The target is a DUF3263 domain-containing protein from Actinomycetes.

Target sequence: MTWLNPISIERLIDFAAAHPGPVVGAVDEAVRKDFGISPARYLQLLNRAIETPEALEHDPQTTYRLRRINEQRARTREARLGHL

Starting nanobody (VHH) binder, numbered sequentially: ELQLVESGGGLVQAGGSLTVSCAASGFYLELYPMGWSRQAPGKERELVAGISFSGSTKYADTVKGRFTISRDNAKNTLYLQMNSLKPEDTAMYYCARPRGGSSSGSGSEAYWGQGTQVTVSG

Predicted structure:
Amino acid sequence: MTWLNPISIERLIDFAAAHPGPVVGAVDEAVRKDFGISPARYLQLLNRAIETPEALEHDPQTTYRLRRINEQRARTREARLGHL
Amino acid sequence: ELQLVESGGGLVQAGGSLTVSCAASGFYLELYPMGWSRQAPGKERELVAGISFSGSTKYADTVKGRFTISRDNAKNTLYLQMNSLKPEDTAMYYCARPRGGSSSGSGSEAYWGQGTQVTVSG
Repeated sequence: MTWLNPISIERLIDFAAAHPGPVVGAVDEAVRKDFGISPARYLQLLNRAIETPEALEHDPQTTYRLRRINEQRARTREARLGHL
Repeated sequence: ELQLVESGGGLVQAGGSLTVSCAASGFYLELYPMGWSRQAPGKERELVAGISFSGSTKYADTVKGRFTISRDNAKNTLYLQMNSLKPEDTAMYYCARPRGGSSSGSGSEAYWGQGTQVTVSG
């Protein structure tokens, strides 16, 4: 017996790389079909996955891009008050 | 620090049941495929049950229909329910995470806990 799907983090990263943008319409359907979970759950798992060393080893470009997006959202929230 | 700690083993009569547990720390168990392996004296370690990222399960033919793997993501814990136990099931049982997962981030092998002994007499 071999491992069942031994590369779970990599599947999340690969899916995110192939489907940039919001999880709606056809992408929503693809998340449900490919992962068997809701889009909200997928995004939660993806946000955890991009912080792992496995994600960085697998696809550093996508991982850094997704990390930067999350960081920019956090900074935009803070900067709405006009501070540095 | 990444840790896997198995517990719940013991001595049980043939035909009995036992649940073993694996508490994971240092990583989110739900992000990785997980498995249970066992090693009997003088035998090679064998993977007897696995659960995928999506929750799909697979079993070795020798335990199929008797063993059930499951996980509780909120407790970060993996389980193996063993029913209709046979003396041949006597082994050290290990929780396993496949290689490529390490907080150190390099060349790591599959992670195994210390194991929990299951002894089936009878």

All structures and binding effects here are computed predictions, not experimental measurements.

Round 1. What does Lys58Asp do in the binder's CDR2 loop? It reverses a charge, but the starting design cannot be placed reliably on the target, so the lysine's contacts are unknown.

Result: Predicted binding is essentially unchanged, and the starting design remains the running best. The variant's placement is also uncertain.

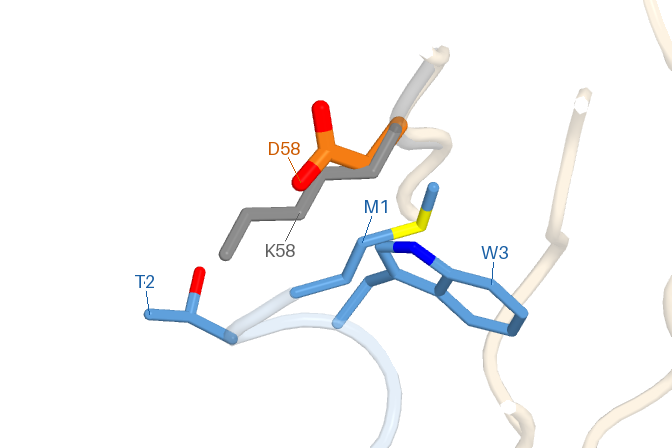
Lys58Asp near target Met1, Thr2 and Trp3, with the old binder overlaid on the new pose (old side chain gray, new orange, target residues blue). Throughout, dashed lines are the polar contacts of just the one model drawn; only those that persist from model to model count as bonds in the text.

Round 2. How does Tyr32His/Thr57Val fare? The binder gets a smaller ring in CDR1 and trades a hydroxyl for a methyl group in CDR2. Neither old residue has known contacts.

Result: The pair is disfavored by the calculation. No dependable complex emerges, and the two effects cannot be separated.

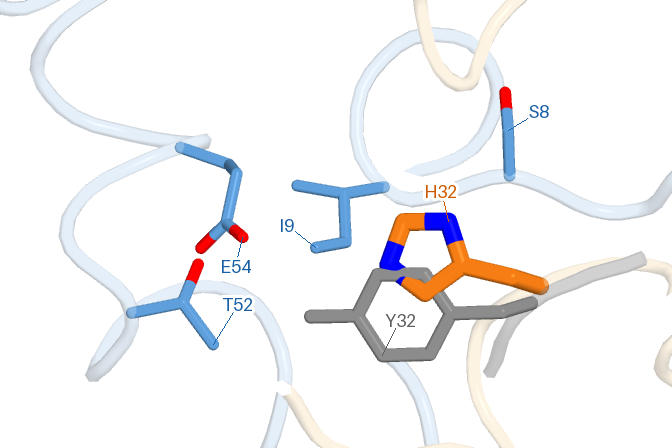
Tyr32His with target Ser8, Ile9, Thr52 and Glu54.

Round 3. What about Tyr32Ile alone? The same binder tyrosine, its partners still unknown, becomes a branched hydrocarbon.

Result: Predicted binding is reduced. The ring or its hydroxyl may be useful, though the modelled complex is too uncertain to show how.

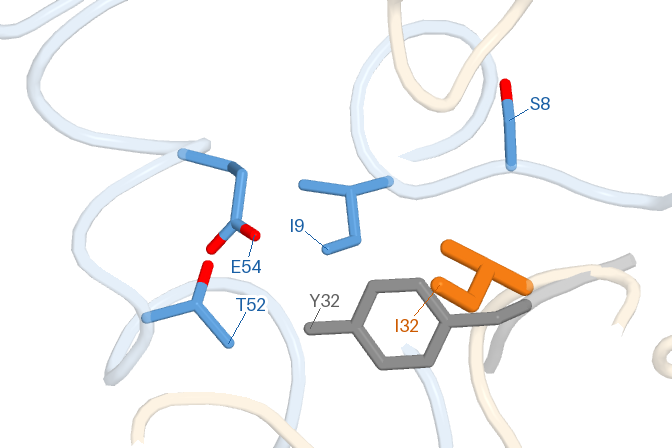
Tyr32Ile with target Ser8, Ile9, Thr52 and Glu54.

Round 4. What follows from Ser102Leu in the binder's CDR3? A small polar residue with undetermined contacts becomes larger and hydrophobic.

Result: The calculation disfavors it. Losing a hydrogen-bonding side chain could matter, but there is no trustworthy interface to check.

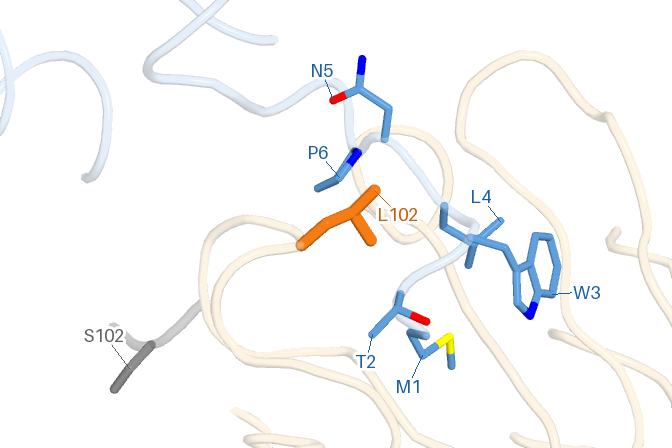
Ser102Leu near target Met1 through Pro6, with the old binder overlaid on the new pose.

Round 5. How does Phe53Ile affect the binder? This CDR2 position, whose contacts are unknown, stays hydrophobic but loses its ring.

Result: Predicted binding is improved, and this becomes the running best. The binder now takes a well-defined position, with Ile53 against target Ile7 and Leu45. A compact, branched side chain probably fits this hydrophobic patch better than a broad ring.

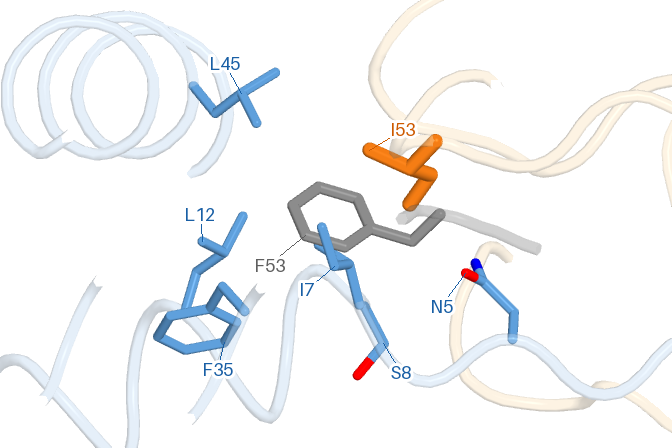
Phe53Ile among target residues including Ile7, Leu12, Phe35 and Leu45.

Round 6. What happens with Leu31Trp/Ser56Thr? Binder Leu31, in CDR1, rests on the target's helical Leu45, Arg48 and Ala49, while Ser56, in CDR2, grazes target Trp3.

Result: Predicted binding is sharply reduced, and the binder loses its clear placement. Tryptophan may be too bulky against the helix, although the threonine could also contribute.

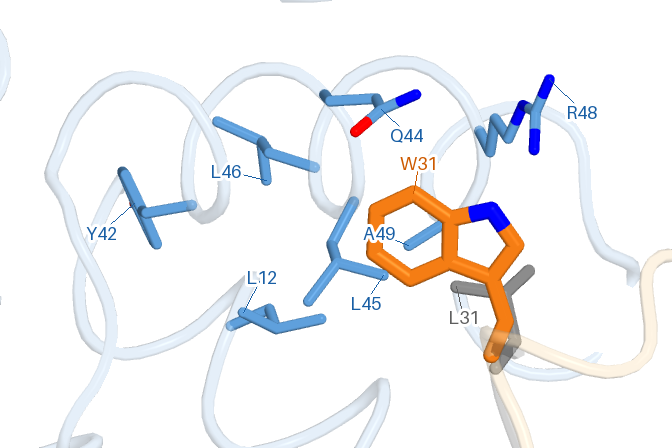
Leu31Trp overlaid on the earlier design's pose, near target residues including Leu45, Arg48 and Ala49.

Round 7. What is the effect of Tyr28Arg? The binder's CDR1 tyrosine lies against target Arg48.

Result: This edit is strongly disfavored by the calculation, and no reliable arrangement remains. An aromatic ring is a good partner for arginine, whereas a second positive charge would probably repel it.

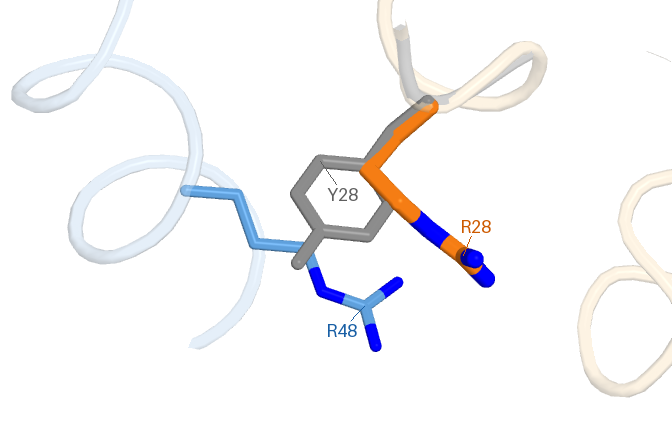
Tyr28Arg overlaid on the earlier design's pose, beside target Arg48.

Round 8. How does the binder's CDR1 respond to Tyr28Gln/Pro33Tyr? Tyr28 contacts target Arg48, and Pro33 sits against target Trp3.

Result: Predicted binding is reduced, and the interface becomes uncertain. Removing the ring at 28, adding bulk at 33, or both could be responsible.

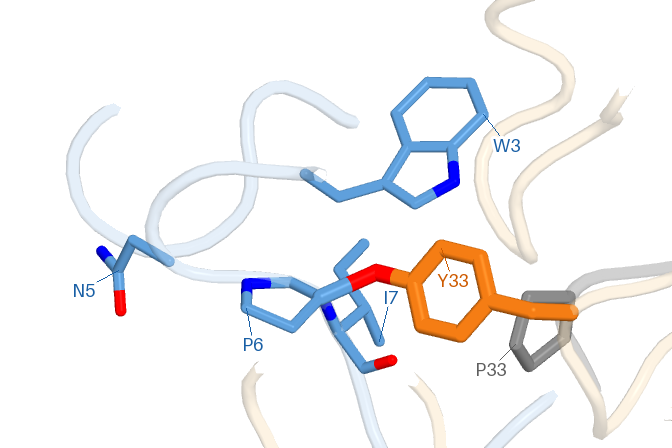
Pro33Tyr with target Trp3, Asn5, Pro6 and Ile7.

Round 9. What does Gly105Arg bring to CDR3? The binder's glycine only brushes target Trp3 and Leu4.

Result: Predicted binding is about the same, so the round 5 design stays the running best. Arg105 just reaches target Glu57, perhaps too loosely for the opposite charges to help.

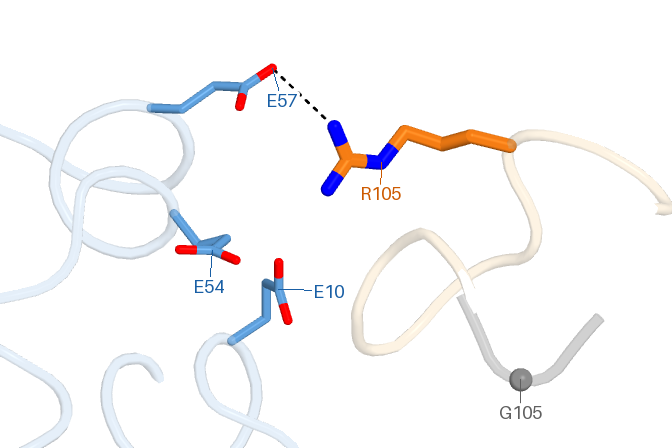
Gly105Arg near target Glu10, Glu54 and Glu57, with the old binder overlaid on the new pose.

Round 10. What comes of Pro33Asn/Ile53His? Binder Pro33 meets target Trp3, and binder Ile53 meets target Ile7 and Leu45.

Result: The calculation heavily disfavors the pair and no longer settles on a complex. Both edits put polar groups against largely nonpolar surfaces, a plausible cost that cannot be assigned to either alone.

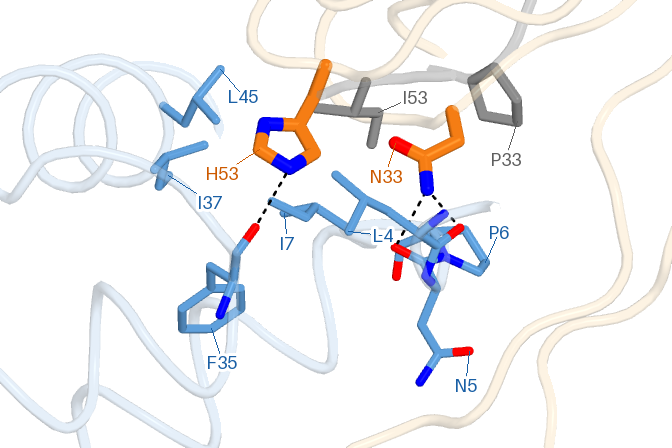
Pro33Asn/Ile53His with target residues including Asn5, Ile7 and Leu45.

Round 11. How does Ile53Val/Gly107Val compare? Binder Ile53 leans on target Ile7 and Leu45, while Gly107, in CDR3, has no consistent target partner.

Result: Predicted binding is greatly improved, and both edits enter the running best. Val53 keeps the same partners, and Val107 lightly touches target Met1. Binder Gly105 gains a backbone-to-backbone hydrogen bond with target Trp3, while binder Tyr32 loses its packing against target Ile9. A closer fit at 53 or a less flexible CDR3 might explain the gain, but neither edit is tested alone.

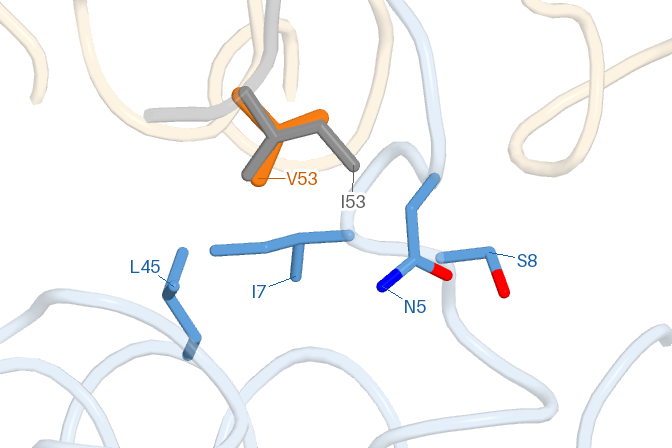
Ile53Val with target Asn5, Ile7, Ser8 and Leu45.

Round 12. What does Pro33Leu change? The binder's proline constrains the CDR1 backbone and lies against target Trp3.

Result: It is disfavored by the calculation. Leu33 contacts target Trp3 and Asn5, and binder Tyr32 and Leu47 gain packing with target Ile9 and Trp3, respectively. However, Trp3 loses its contact with binder Ser52 and its hydrogen bond with binder Gly105. These losses may outweigh the added packing.

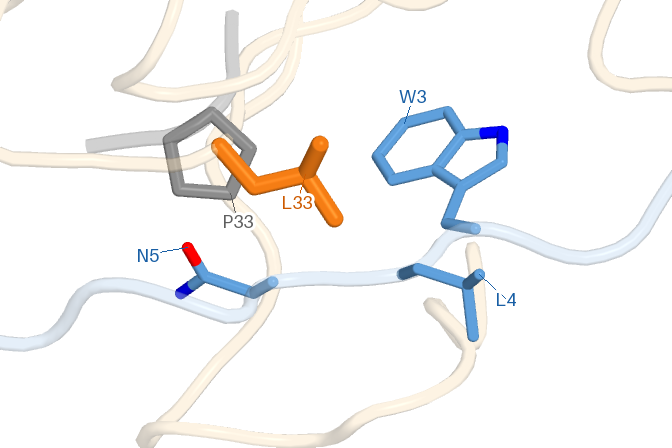
Pro33Leu with target Trp3, Leu4 and Asn5.

Round 13. What if Gly101Pro stiffens the binder's CDR3? The glycine makes no lasting contact with the target.

Result: Predicted binding is reduced. Pro101 meets target Glu54 and binder Tyr32 regains target Ile9, but binder Ser102 loses both its packing against Ile9 and its hydrogen bond to that residue's backbone. The bond from binder Gly105 to target Trp3 also goes, suggesting that proline pulls the loop out of alignment here.

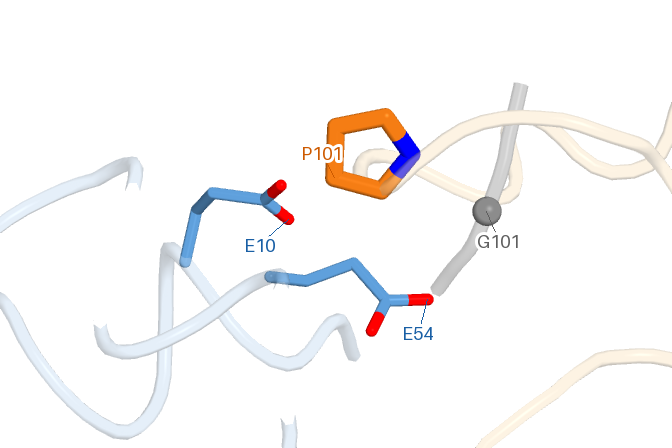
Gly101Pro near target Glu10 and Glu54, with the old binder overlaid on the new pose.

Round 14. How does Ser56Ile play out? In the running best, this CDR2 serine forms a hydrogen bond with target Trp3.

Result: Predicted binding is greatly reduced. Ile56 finds no stable partner, binder Ser52 and Lys58 stop packing against Trp3, and binder Ser102 loses its bond to the target's Ile9 backbone. New packing by binder Tyr32, Pro33 and Leu47 does not compensate. The small, polar serine probably helps seat Trp3.

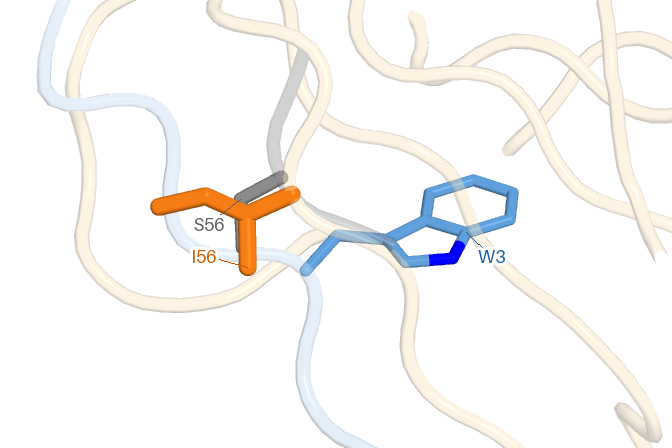
Ser56Ile beside target Trp3.

Round 15. What does Ser54Met do nearby in CDR2? The binder's serine makes only glancing contact with target Ile7 and Ile37.

Result: The calculation disfavors the edit. Met54 settles against target Pro6 and Ile7, binder Tyr32 regains target Ile9, and the backbone of binder Ser102 hydrogen-bonds to target Asn5. Yet binder Val53 loses target Leu45, so the longer side chain may displace a more valuable contact.

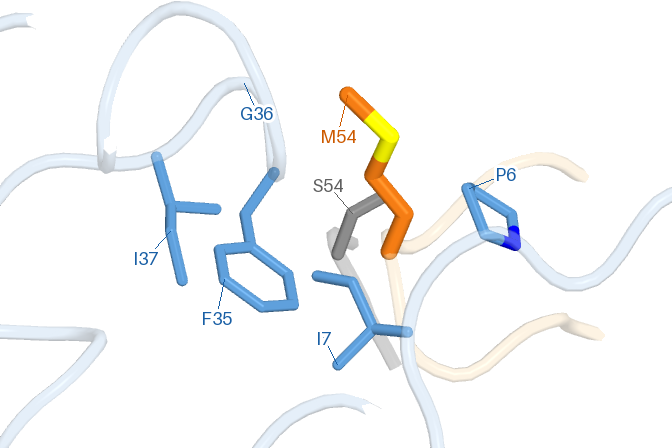
Ser54Met with target Pro6, Ile7, Phe35, Gly36 and Ile37.

Round 16. What is the effect of Tyr32Arg? The binder's tyrosine hydrogen-bonds to the negatively charged target Glu54.

Result: Predicted binding is sharply reduced, and the binder's position becomes unclear despite the complementary charge. Together with the histidine and isoleucine variants, this suggests that the site prefers tyrosine's combination of ring and hydroxyl.

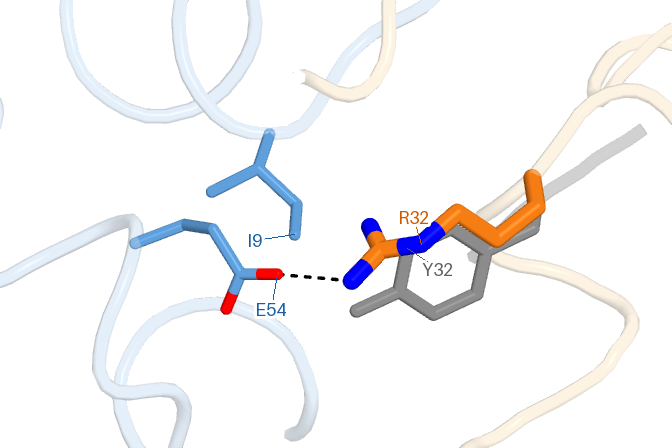
Tyr32Arg with target Ile9 and Glu54.

Round 17. How does Pro33Leu/Gly101Pro fare? In the running best, still from round 11, binder Pro33 rests on target Trp3 and binder Gly101 has no regular partner.

Result: The pair is favored by the calculation and joins the running best, although each edit alone is disfavored. Leu33 stays against Trp3, and Pro101 skims target Glu10. Binder Arg97 gains a salt bridge with target Glu54, and binder Tyr32 regains target Ile9. Binder Ser102 stops packing against Ile9, and binder Gly105 loses its bond to Trp3. Together the edits may reposition the loops to allow the salt bridge, which neither produces alone.

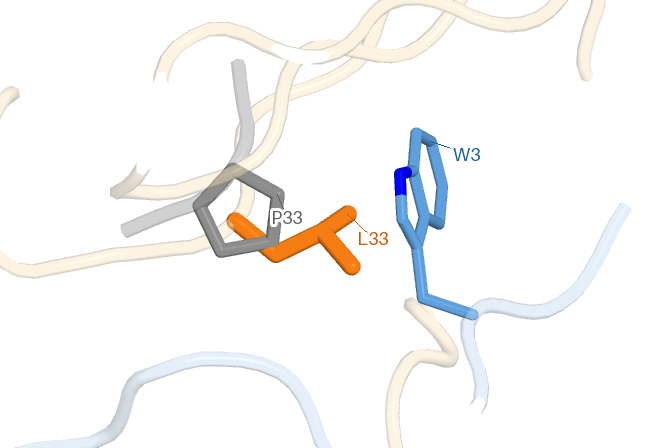
Pro33Leu beside target Trp3.

The best design overall is that of round 17, carrying Pro33Leu/Phe53Val/Gly101Pro/Gly107Val. Its predicted binding is greatly improved over the start, and its interface is modelled with confidence.

Final sequence: ELQLVESGGGLVQAGGSLTVSCAASGFYLELYLMGWSRQAPGKERELVAGISVSGSTKYADTVKGRFTISRDNAKNTLYLQMNSLKPEDTAMYYCARPRGPSSSGSVSEAYWGQGTQVTVSG

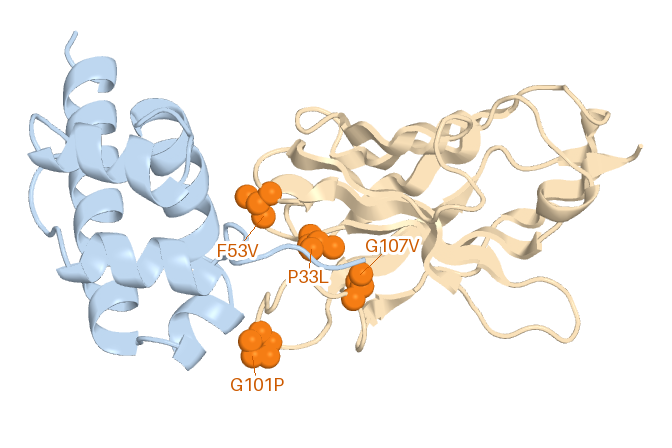
The final complex, with the target pale blue, the binder pale orange and side chains that differ from the start as orange spheres.

Against the target's Arg41 to Ala49 stretch, the predictions favor a binder with an aromatic Tyr28 on target Arg48, an acidic Glu30 pairing with target Arg41 and Arg48, and a medium-sized hydrophobic Leu31 on target Ile9, Leu45, Arg48 and Ala49. Binder position 53 does best with a compact, branched side chain for target Ile7 and Leu45.

Around target Trp3, they favor packing from binder Leu33, Ser52 and Lys58, plus a small hydrogen-bonding Ser56. Target Glu54 is served by binder Tyr32 and the positive Arg97, while the binder's polar Ser102 bonds to target Glu10 and the Ile9 backbone.

The predictions argue against arginine at binder position 28, replacing Tyr32, and larger hydrophobic residues at 54, 56 or 102. Paired edits also cast doubt on a bulky ring at 31 and polar residues at 33 and 53. Leu33 and Pro101 are favored only together, so the predicted value of an edit depends on the rest of the interface.